Interviewer: Start with a leucine that sits exposed at the end of a helix, next to a second leucine in a loop, with glutamates following close behind. What is it part of?

Designer: The target, the quinol monooxygenase YgiN from Thermoactinomycetaceae. The leucine pair forms a greasy patch on an otherwise strongly acidic surface, and the binder, a nanobody, sits over both. Everything we discuss, structures and outcomes alike, is a model's prediction that no experiment has checked.

Interviewer: Here are the two chains, each numbered straight along the sequence rather than by an antibody scheme.

Target sequence: MNTHFGMYVKFTSHKGKRDLLVKELLTAAKNLQSIEGCLLYIINSSSSDENTVWVTEVWESPEAHKASLLLEESKAAIERAKNLIISVESIELSTIGGKGL

Starting nanobody: QVQLQESGGGLVQAGGSLRLSCAASGRDFRIEFMAWFRQTPGKEREFVAAIYWSDGSTLYADSVKGRLTISRGNAKNTVSLQMNVLKPDDTAVYYCAAIVERGGRLRLYWGQGTQVTVSS

Predicted complex (target, then binder):
């Protein structure tokens, strides 16, 4: 059974900037629809922390994820978002399967 | 289907130089960027360098900055990696990679890899 590269990514936004960060992440998700190596990209607002956004990601491989960050569109999105974000933390996972995949 | 073919690997003494090449072939495709990755046994592939087709700009991993130079080759859809002042730590299989657009979709392609061995 093939496993995939999974990530839980926690974005902490500056106060009052979470909605703008969500907008940028949704734009990135839309652009990823044309990227064959991206299997899942789900943006979640934290119910308990007004400055936190969690992203659930699944990629074909760590290399597919890394190569996607090199795209011009990805670089541009990162530049637009960097002033909205205090920190980014991630947990790498071996995704085994499930509904939605 | 797009295919990537590397060449130019081999054995070289520390301090020496080597030039790798990669050619992309296929039908009805456009390159977004080409890149080099490298891999030692038991480790994940690590990024080395990339060159963007839109404006020719380049990006390098910190570990190779100043010693390795990526450039577009003379032939269409080719990239080269000039490797200078090689160290034993540069020993790895070097893989060509490309993000390629076809029919509105982007896909990552890999070459088979070429071995670079740097002896002390």
């Amino acid at each position: 059974m093939n496993t995939h590269f999974g990530m839980y990514v926690k974005f902490t936004s500056h106060k009052g900037k979470r909605d703008l960060l969500v907008k940028e992440l949704l734009t990135a998700a839309k652009n990823l629809q044309s990227i064959e190596g991206c299997l899942l990209y789900i943006i979640n607002s934290s119910s308990s922390d007004e400055n936190t956004v969690w992203v659930t990601e699944v990629w074909e491989s760590p290399e597919a994820h890394k190569a996607s960050l090199l795209l011009e569109e990805s670089k541009a999105a990162i530049e637009r978002a960097k002033n909205l974000i205090i920190s980014v933390e991630s947990i790498e996972l071996s995704t085994i399967g499930g509904k939605g995949l | 289907q797009v295919q990537l073919q590397e060449s130019g690997g081999g054995l070289v003494q520390a301090g020496g130089s080597l030039r790798l090449s990669c050619a992309a072939s296929g039908r009805d495709f456009r390159i977004e960027f080409m890149a080099w990755f490298r891999q030692t046994p038991g480790k994940e592939r690590e990024f080395v360098a990339a060159i963007y087709w839109s404006d020719g700009s380049t990006l390098y991993a910190d570990s190779v900055k100043g010693r390795l130079t990526i450039s577009r080759g003379n032939a269409k859809n080719t990239v080269s990696l000039q490797m200078n002042v090689l160290k034993p730590d540069d020993t790895a299989v070097y893989y060509c990679a490309a993000i390629v657009e076809r029919g509105g979709r982007l896909r990552l392609y890999w070459g088979q890899g070429t071995q670079v061995t740097v002896s002390s």

Designer: The leucines are L70 and L71 of the target. In the starting model, the binder's F33, F47 and Y52 pack on L70, while I99 and L106 reach L71. R107 pairs with the target's E36. That design is the first reference, and the reference changes only when a variant is predicted to beat it.

Interviewer: Take E32L/F33Y/L59I, with two substitutions in CDR1 and one in CDR2. How does it compare with the reference?

Designer: Likely comparable to the reference, which stays as it is. F33 packs on the target's A67, L70 and L71. Y33 keeps all three contacts and adds a hydrogen bond to the backbone of A67. Positions 32 and 59 sit at the edge, grazing the leucines before and after. The ring at 33 is preserved, which may be why little changes, though the three substitutions can't be separated.

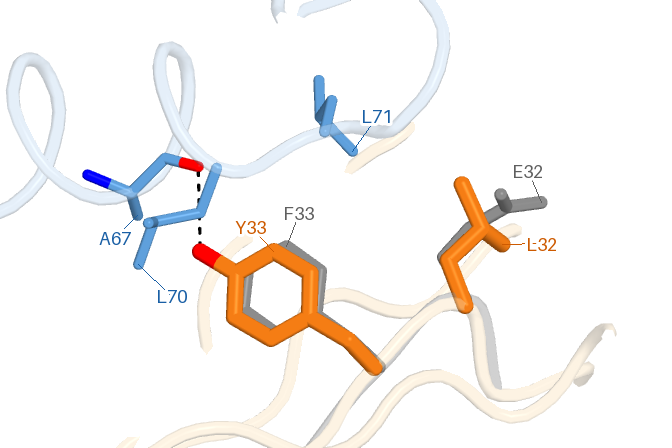
Close-up of F33Y and E32L in the binder beside the target's A67, L70 and L71, with the old side chains in gray, the new ones in orange and the target in blue. These views use one predicted model apiece and draw its polar contacts as dashes; the discussion ignores those that don't recur across predictions.

Interviewer: Next is L108G, near the end of CDR3. How would you characterise its impact on the bound state?

Designer: The bound state is predicted to be destabilised, so the reference stands. L108 packs on A64 and A67, two small alanines on a target helix. The model can't place the glycine variant reliably, so there are no new contacts to compare. The likely reason is simple: glycine has no side chain to cover those alanines.

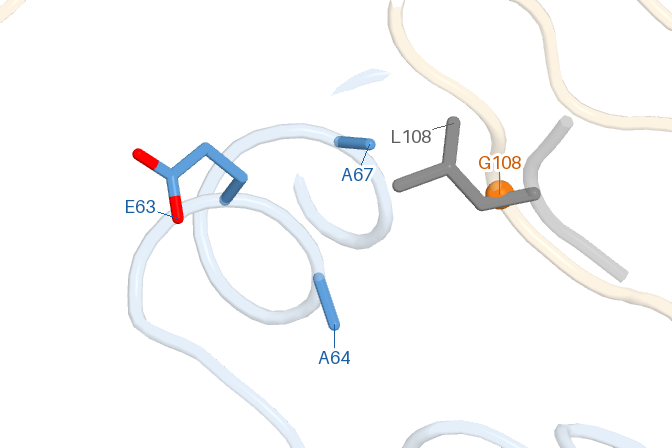
Close-up of L108G in the binder, with the target's E63, A64 and A67.

Interviewer: If we swap in Y52Q, in CDR2, does the binder hold onto the target any differently?

Designer: Yes, it is predicted to lose hold, and the reference is kept. Y52 packs on L70, E72 and K75 of the target, and its side chain hydrogen-bonds to the backbone of L70. No trustworthy pose emerges for Q52. Glutamine is polar and can hydrogen-bond, but it lacks the aromatic ring, which is probably what is missed.

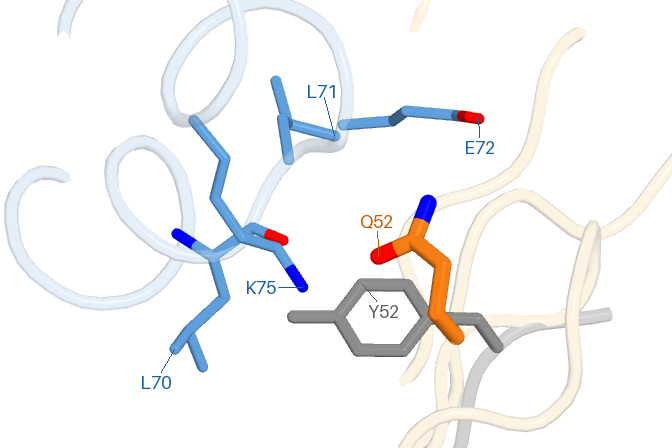
Close-up of Y52Q in the binder, with the target's L70, L71, E72 and K75.

Interviewer: What is the effect of L106P, in the middle of CDR3, on affinity?

Designer: Predicted affinity decreases, and the reference doesn't move. L106 packs on the target's I35 and L71, and its backbone hydrogen-bonds with the backbones of S34 and E36. The modelled position of P106 is too uncertain to read. Proline's backbone has less capacity for hydrogen bonding than leucine's, a plausible cause at a residue that relies on its backbone.

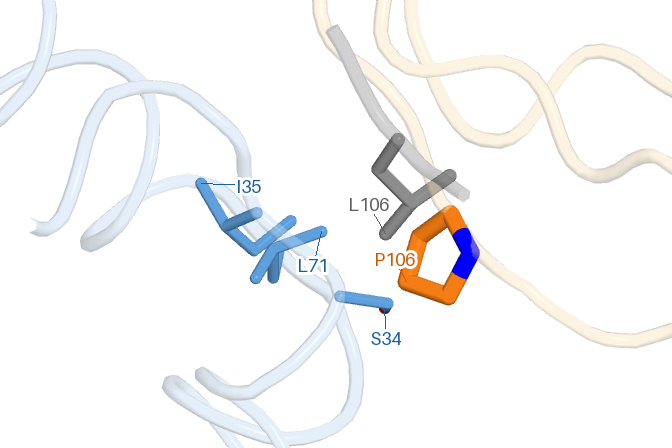
Close-up of L106P in the binder, with the target's S34, I35 and L71.

Interviewer: Same position, different residue. Claim: the L106K variant is a better binder than the reference. Agree or disagree?

Designer: Agree, it is predicted to bind better, and L106K is carried forward into a new reference. K106 keeps the backbone hydrogen bonds with S34 and E36 and the packing on I35. It gives up L71 but gains a salt bridge with the target's E73. A positive charge among so many glutamates is the likely benefit. Nearby, R107 also picks up a salt bridge with E60.

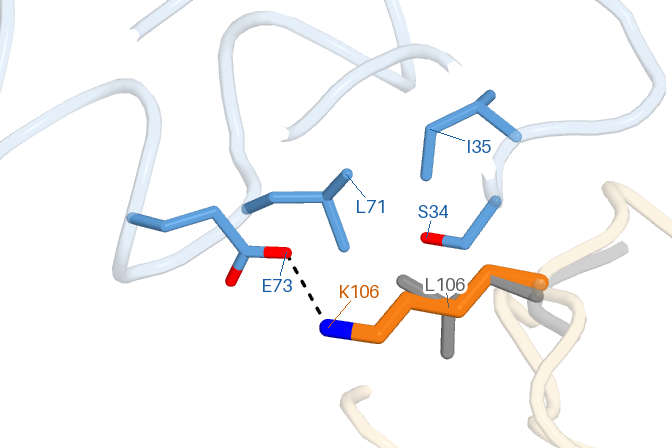
Close-up of L106K in the binder, with the target's S34, I35, L71 and E73.

Interviewer: Now I99Y, at the start of CDR3, on the reference with K106. What happens to binding?

Designer: It likely goes up, and by a large margin, so Y99 joins K106 in the reference. The contacts explain only part of this: I99 packs on A67 and L71, and so does Y99. A larger, aromatic side chain may cover that greasy patch more fully, but the listed contacts don't account for the size of the gain.

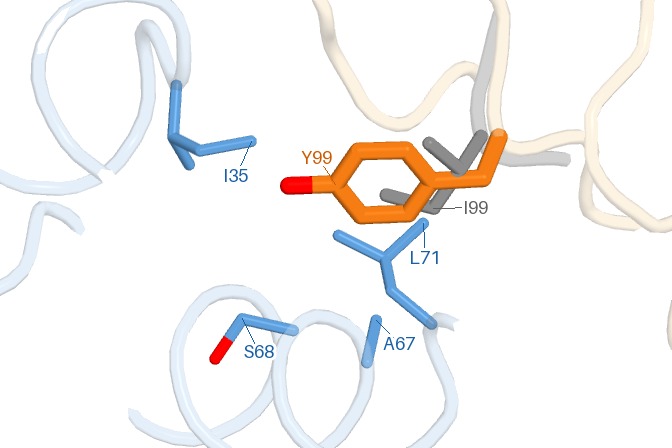
Close-up of I99Y in the binder, with the target's I35, A67, S68 and L71.

Interviewer: Y52F/K106E/L108T changes three contact positions together. How does it compare with the reference?

Designer: Likely strongly impaired relative to the reference, which is retained. Before the change, Y52 holds L70 and E72, K106 holds S34, I35 and E36, and L108 packs on A67. The variant has no dependable pose, so its contacts can't be read. K106E puts a negative charge where the target is already acidic, a probable source of repulsion, but the blame can't be divided among the three.

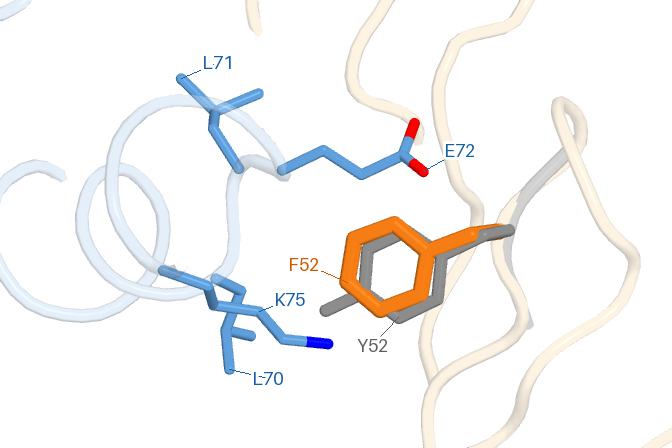
Close-up of Y52F, laid onto the earlier design's pose, with the target's L70, L71, E72 and K75.

Interviewer: S54R puts an arginine in CDR2. How would you characterise its impact on the bound state?

Designer: The bound state is predicted to be essentially unaltered, so S54 stays in the reference. S54 hydrogen-bonds to the target's E72, and R54 forms a salt bridge with that same glutamate. One polar link replaces another, which may explain the even result.

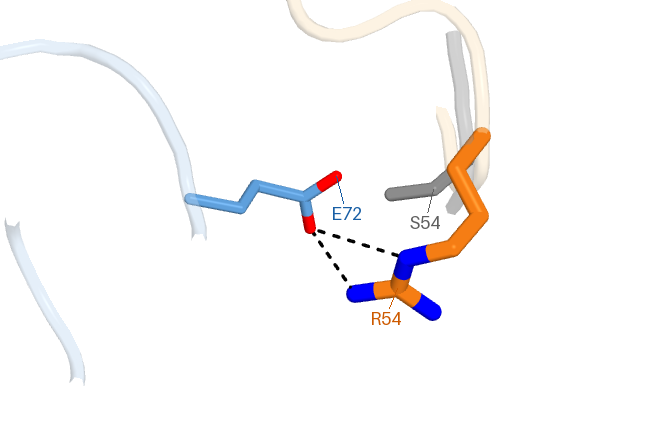
Close-up of S54R in the binder, with the target's E72.

Interviewer: If we swap in F33Q/L59M/G104N, spread over all three CDRs, does the binder hold on any differently?

Designer: Yes, it is predicted to lose hold badly, and the reference remains. F33 packs on both leucines, while L59 only grazes L70 and G104 only grazes S34. The model doesn't settle on a pose for the variant. Putting polar glutamine against a greasy patch is the likeliest problem, but this combination doesn't isolate it.

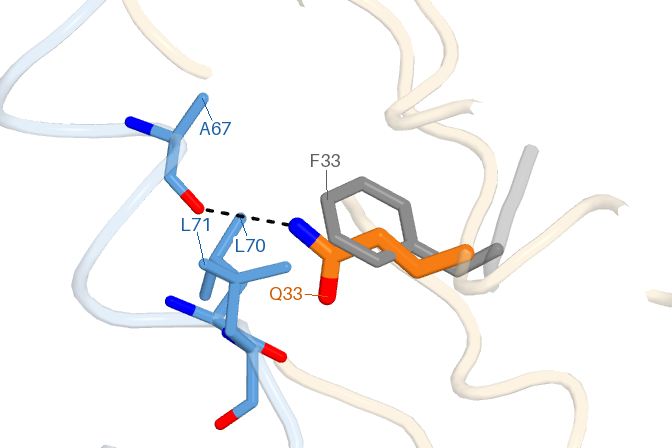
Close-up of F33Q in the binder, with the target's A67, L70 and L71.

Interviewer: What about G104D/R107Y/L108R, three substitutions close together in CDR3? What is their effect on affinity?

Designer: Predicted affinity drops sharply, and the reference is unchanged. R108 looks busy: it forms a salt bridge with E60, makes a backbone hydrogen bond to E36 and packs on A64 and A67. But Y107 only brushes E36, where R107 had salt bridges with both E36 and E60. D104 stays at the edge, near S34. Losing the positive charge at 107 may outweigh the gains at 108, though the three substitutions are tested only together.

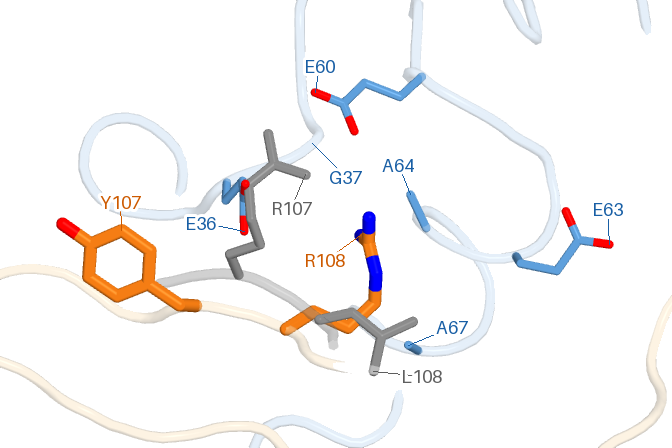
Close-up of L108R and R107Y in the binder, with the target's E36, G37, E60, E63, A64 and A67.

Interviewer: Y52Q again, now on the reference with K106 and Y99. Claim: it is the better binder. Agree or disagree?

Designer: Disagree; it is predicted to bind worse, so Y52 stays. This time the pose can be read. Q52 keeps the hydrogen bond to the backbone of L70 but loses the packing on L70 and E72. That suggests the hydrogen bond alone isn't enough and the ring's packing matters.

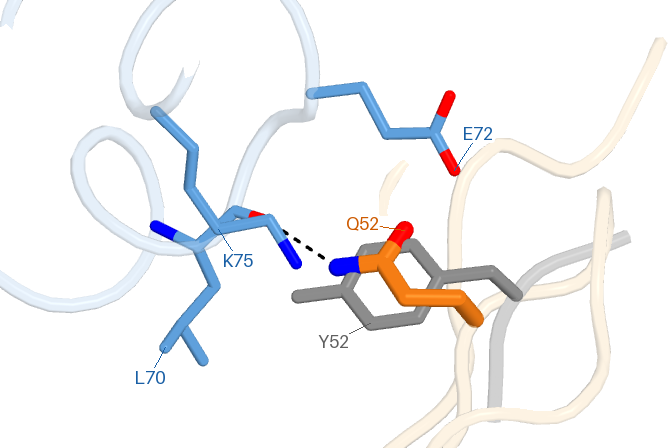
Close-up of Y52Q in the binder carrying K106 and Y99, with the target's L70, E72 and K75.

Interviewer: Y99V trades the tyrosine at 99 for a small aliphatic residue. What happens to binding?

Designer: It likely goes down, a long way, and Y99 is kept. V99 still packs on L71 but no longer on A67. Valine is smaller and has no ring, so it probably covers less of the patch. A new hydrogen bond from E32 to the backbone of the target's E72 doesn't make up for it.

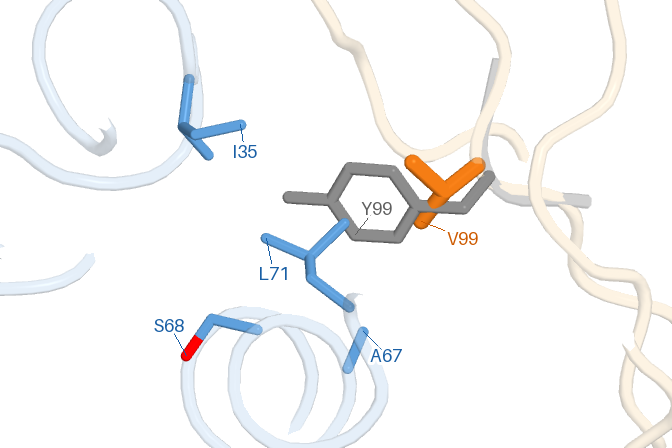
Close-up of Y99V in the binder, with the target's I35, A67, S68 and L71.

Interviewer: And Y52N, a shorter polar residue at 52? How does it compare with the reference?

Designer: Likely impaired relative to the reference, which keeps Y52. N52 hydrogen-bonds to E72 and packs on it, but both of tyrosine's contacts with L70 disappear, as does the hydrogen bond from S54 to E72. A small polar side chain is probably a poor match for a leucine.

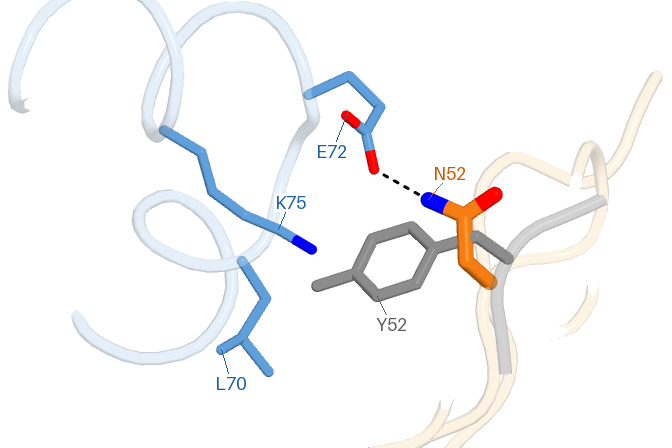
Close-up of Y52N in the binder, with the target's L70, E72 and K75.

Interviewer: G104R adds a long, charged side chain in CDR3. How would you characterise its impact on the bound state?

Designer: The bound state is predicted to be about the same, so G104 stays. Glycine and arginine alike come no closer than the fringe of S34. With no firm contact made, the added charge seems to have little to act on.

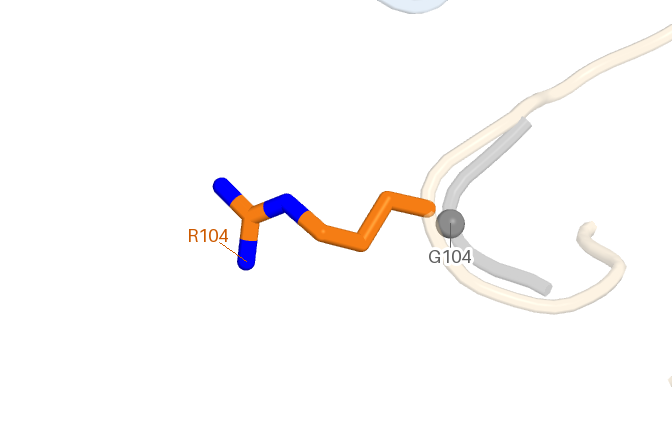
Close-up of G104R in the binder, with no target residue close enough to be drawn.

Interviewer: If we swap in F33I, does the binder hold on any differently?

Designer: Yes, it is predicted to lose hold, and F33 is retained. I33 still packs on L70 and L71, and the binder's F37 and A50 even gain contacts, while E32 loses its packing on L71. The contacts don't clearly explain the drop. Isoleucine is greasy but not aromatic, so the missing ring is a reasonable suspect.

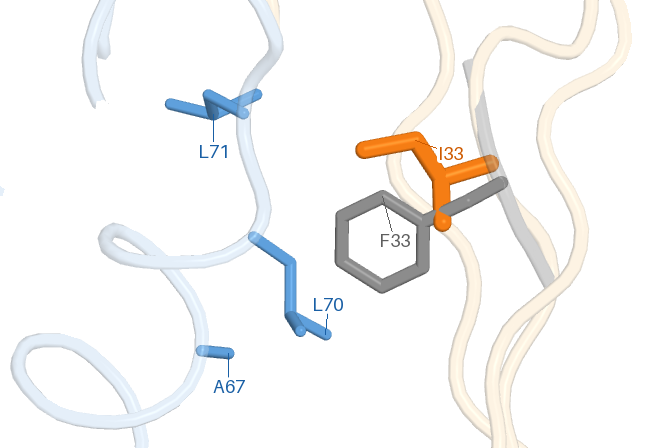
Close-up of F33I in the binder, with the target's A67, L70 and L71.

Interviewer: W53Q/T58A/G103R changes two CDR2 residues and one in CDR3. What is its effect on affinity?

Designer: Predicted affinity increases, and all three substitutions enter the reference. None of these positions has a steady contact with the target, before or after. The differences appear elsewhere: E32 hydrogen-bonds to the backbone of E72, F47 packs on K66, and D55 no longer sits close to the like-charged E72. Why this follows is unclear, and no single substitution can be credited.

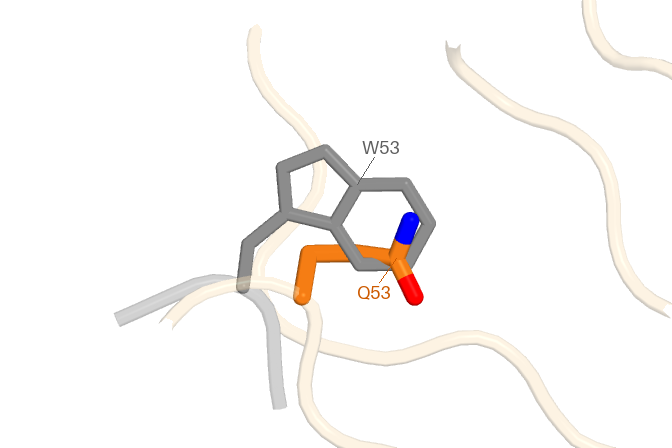
Close-up of W53Q in the binder, with no target residue close enough to be drawn.

Interviewer: On that newest reference, S57I in CDR2. Claim: it is the better binder. Agree or disagree?

Designer: Disagree; it is predicted to be about equal, so S57 stays. Neither residue has a steady contact with the target. The model loses the S54 hydrogen bond to E72 and gains packing of F37 on E63, with no clear net effect.

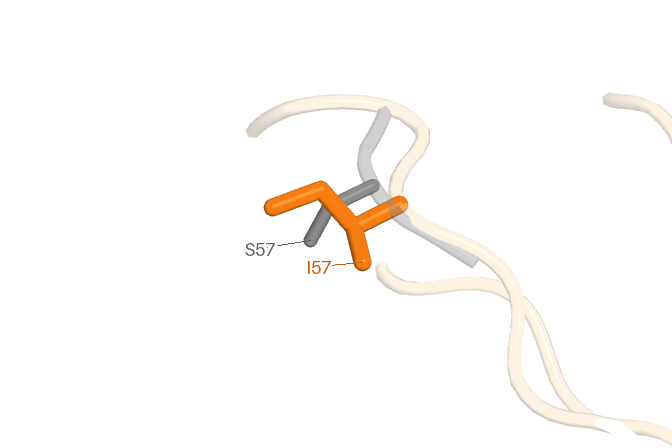
Close-up of S57I in the binder, with no target residue close enough to be drawn.

Interviewer: Which design finishes as the best?

Designer: The one carrying W53Q/T58A/I99Y/G103R/L106K. It is predicted to bind far better than the start, through a confidently modelled interface.

Best design: QVQLQESGGGLVQAGGSLRLSCAASGRDFRIEFMAWFRQTPGKEREFVAAIYQSDGSALYADSVKGRLTISRGNAKNTVSLQMNVLKPDDTAVYYCAAYVERRGRKRLYWGQGTQVTVSS

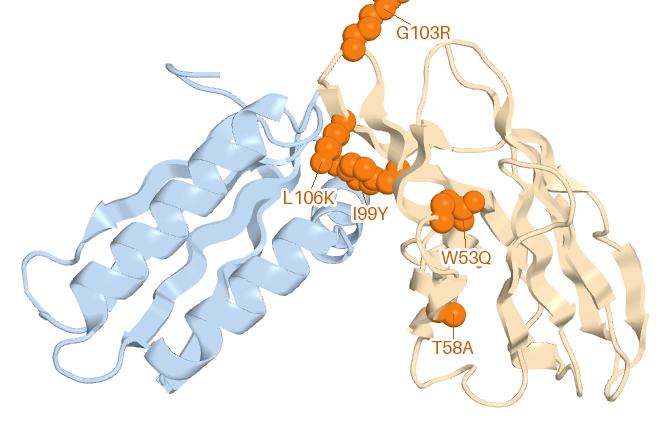
The whole complex, with the target in pale blue, the binder in pale orange and the side chains that differ from the start as orange spheres.

Interviewer: So what does this target want from a binder?

Designer: The predictions favor aromatic residues over the greasy patch of A67, L70 and L71. At 99, tyrosine is preferred to isoleucine and valine. At 52, tyrosine beats glutamine and asparagine; phenylalanine is tried only in a combination. At 33, phenylalanine beats isoleucine, and tyrosine looks tolerated, though it is tested alongside other changes.

Interviewer: And around the glutamates?

Designer: They favor positive charge where it can reach an acid. Lysine at 106 is preferred to leucine, and its backbone hydrogen bonds with S34 and E36 look worth protecting, so proline is best avoided. Glutamate there is also suspect, though never tested alone. R107, paired with E36 and E60, looks worth keeping, with the same caution. Charge isn't a cure-all: arginine at 54 or 104 brings no predicted gain.

Interviewer: What about 108, and the positions away from the interface?

Designer: At 108, leucine is favored over glycine for covering the alanines; threonine and arginine appear only in combinations that fare badly. Away from the interface, the change at 53, 58 and 103 is predicted to help as a set, so that lesson belongs to the set and not to any one residue.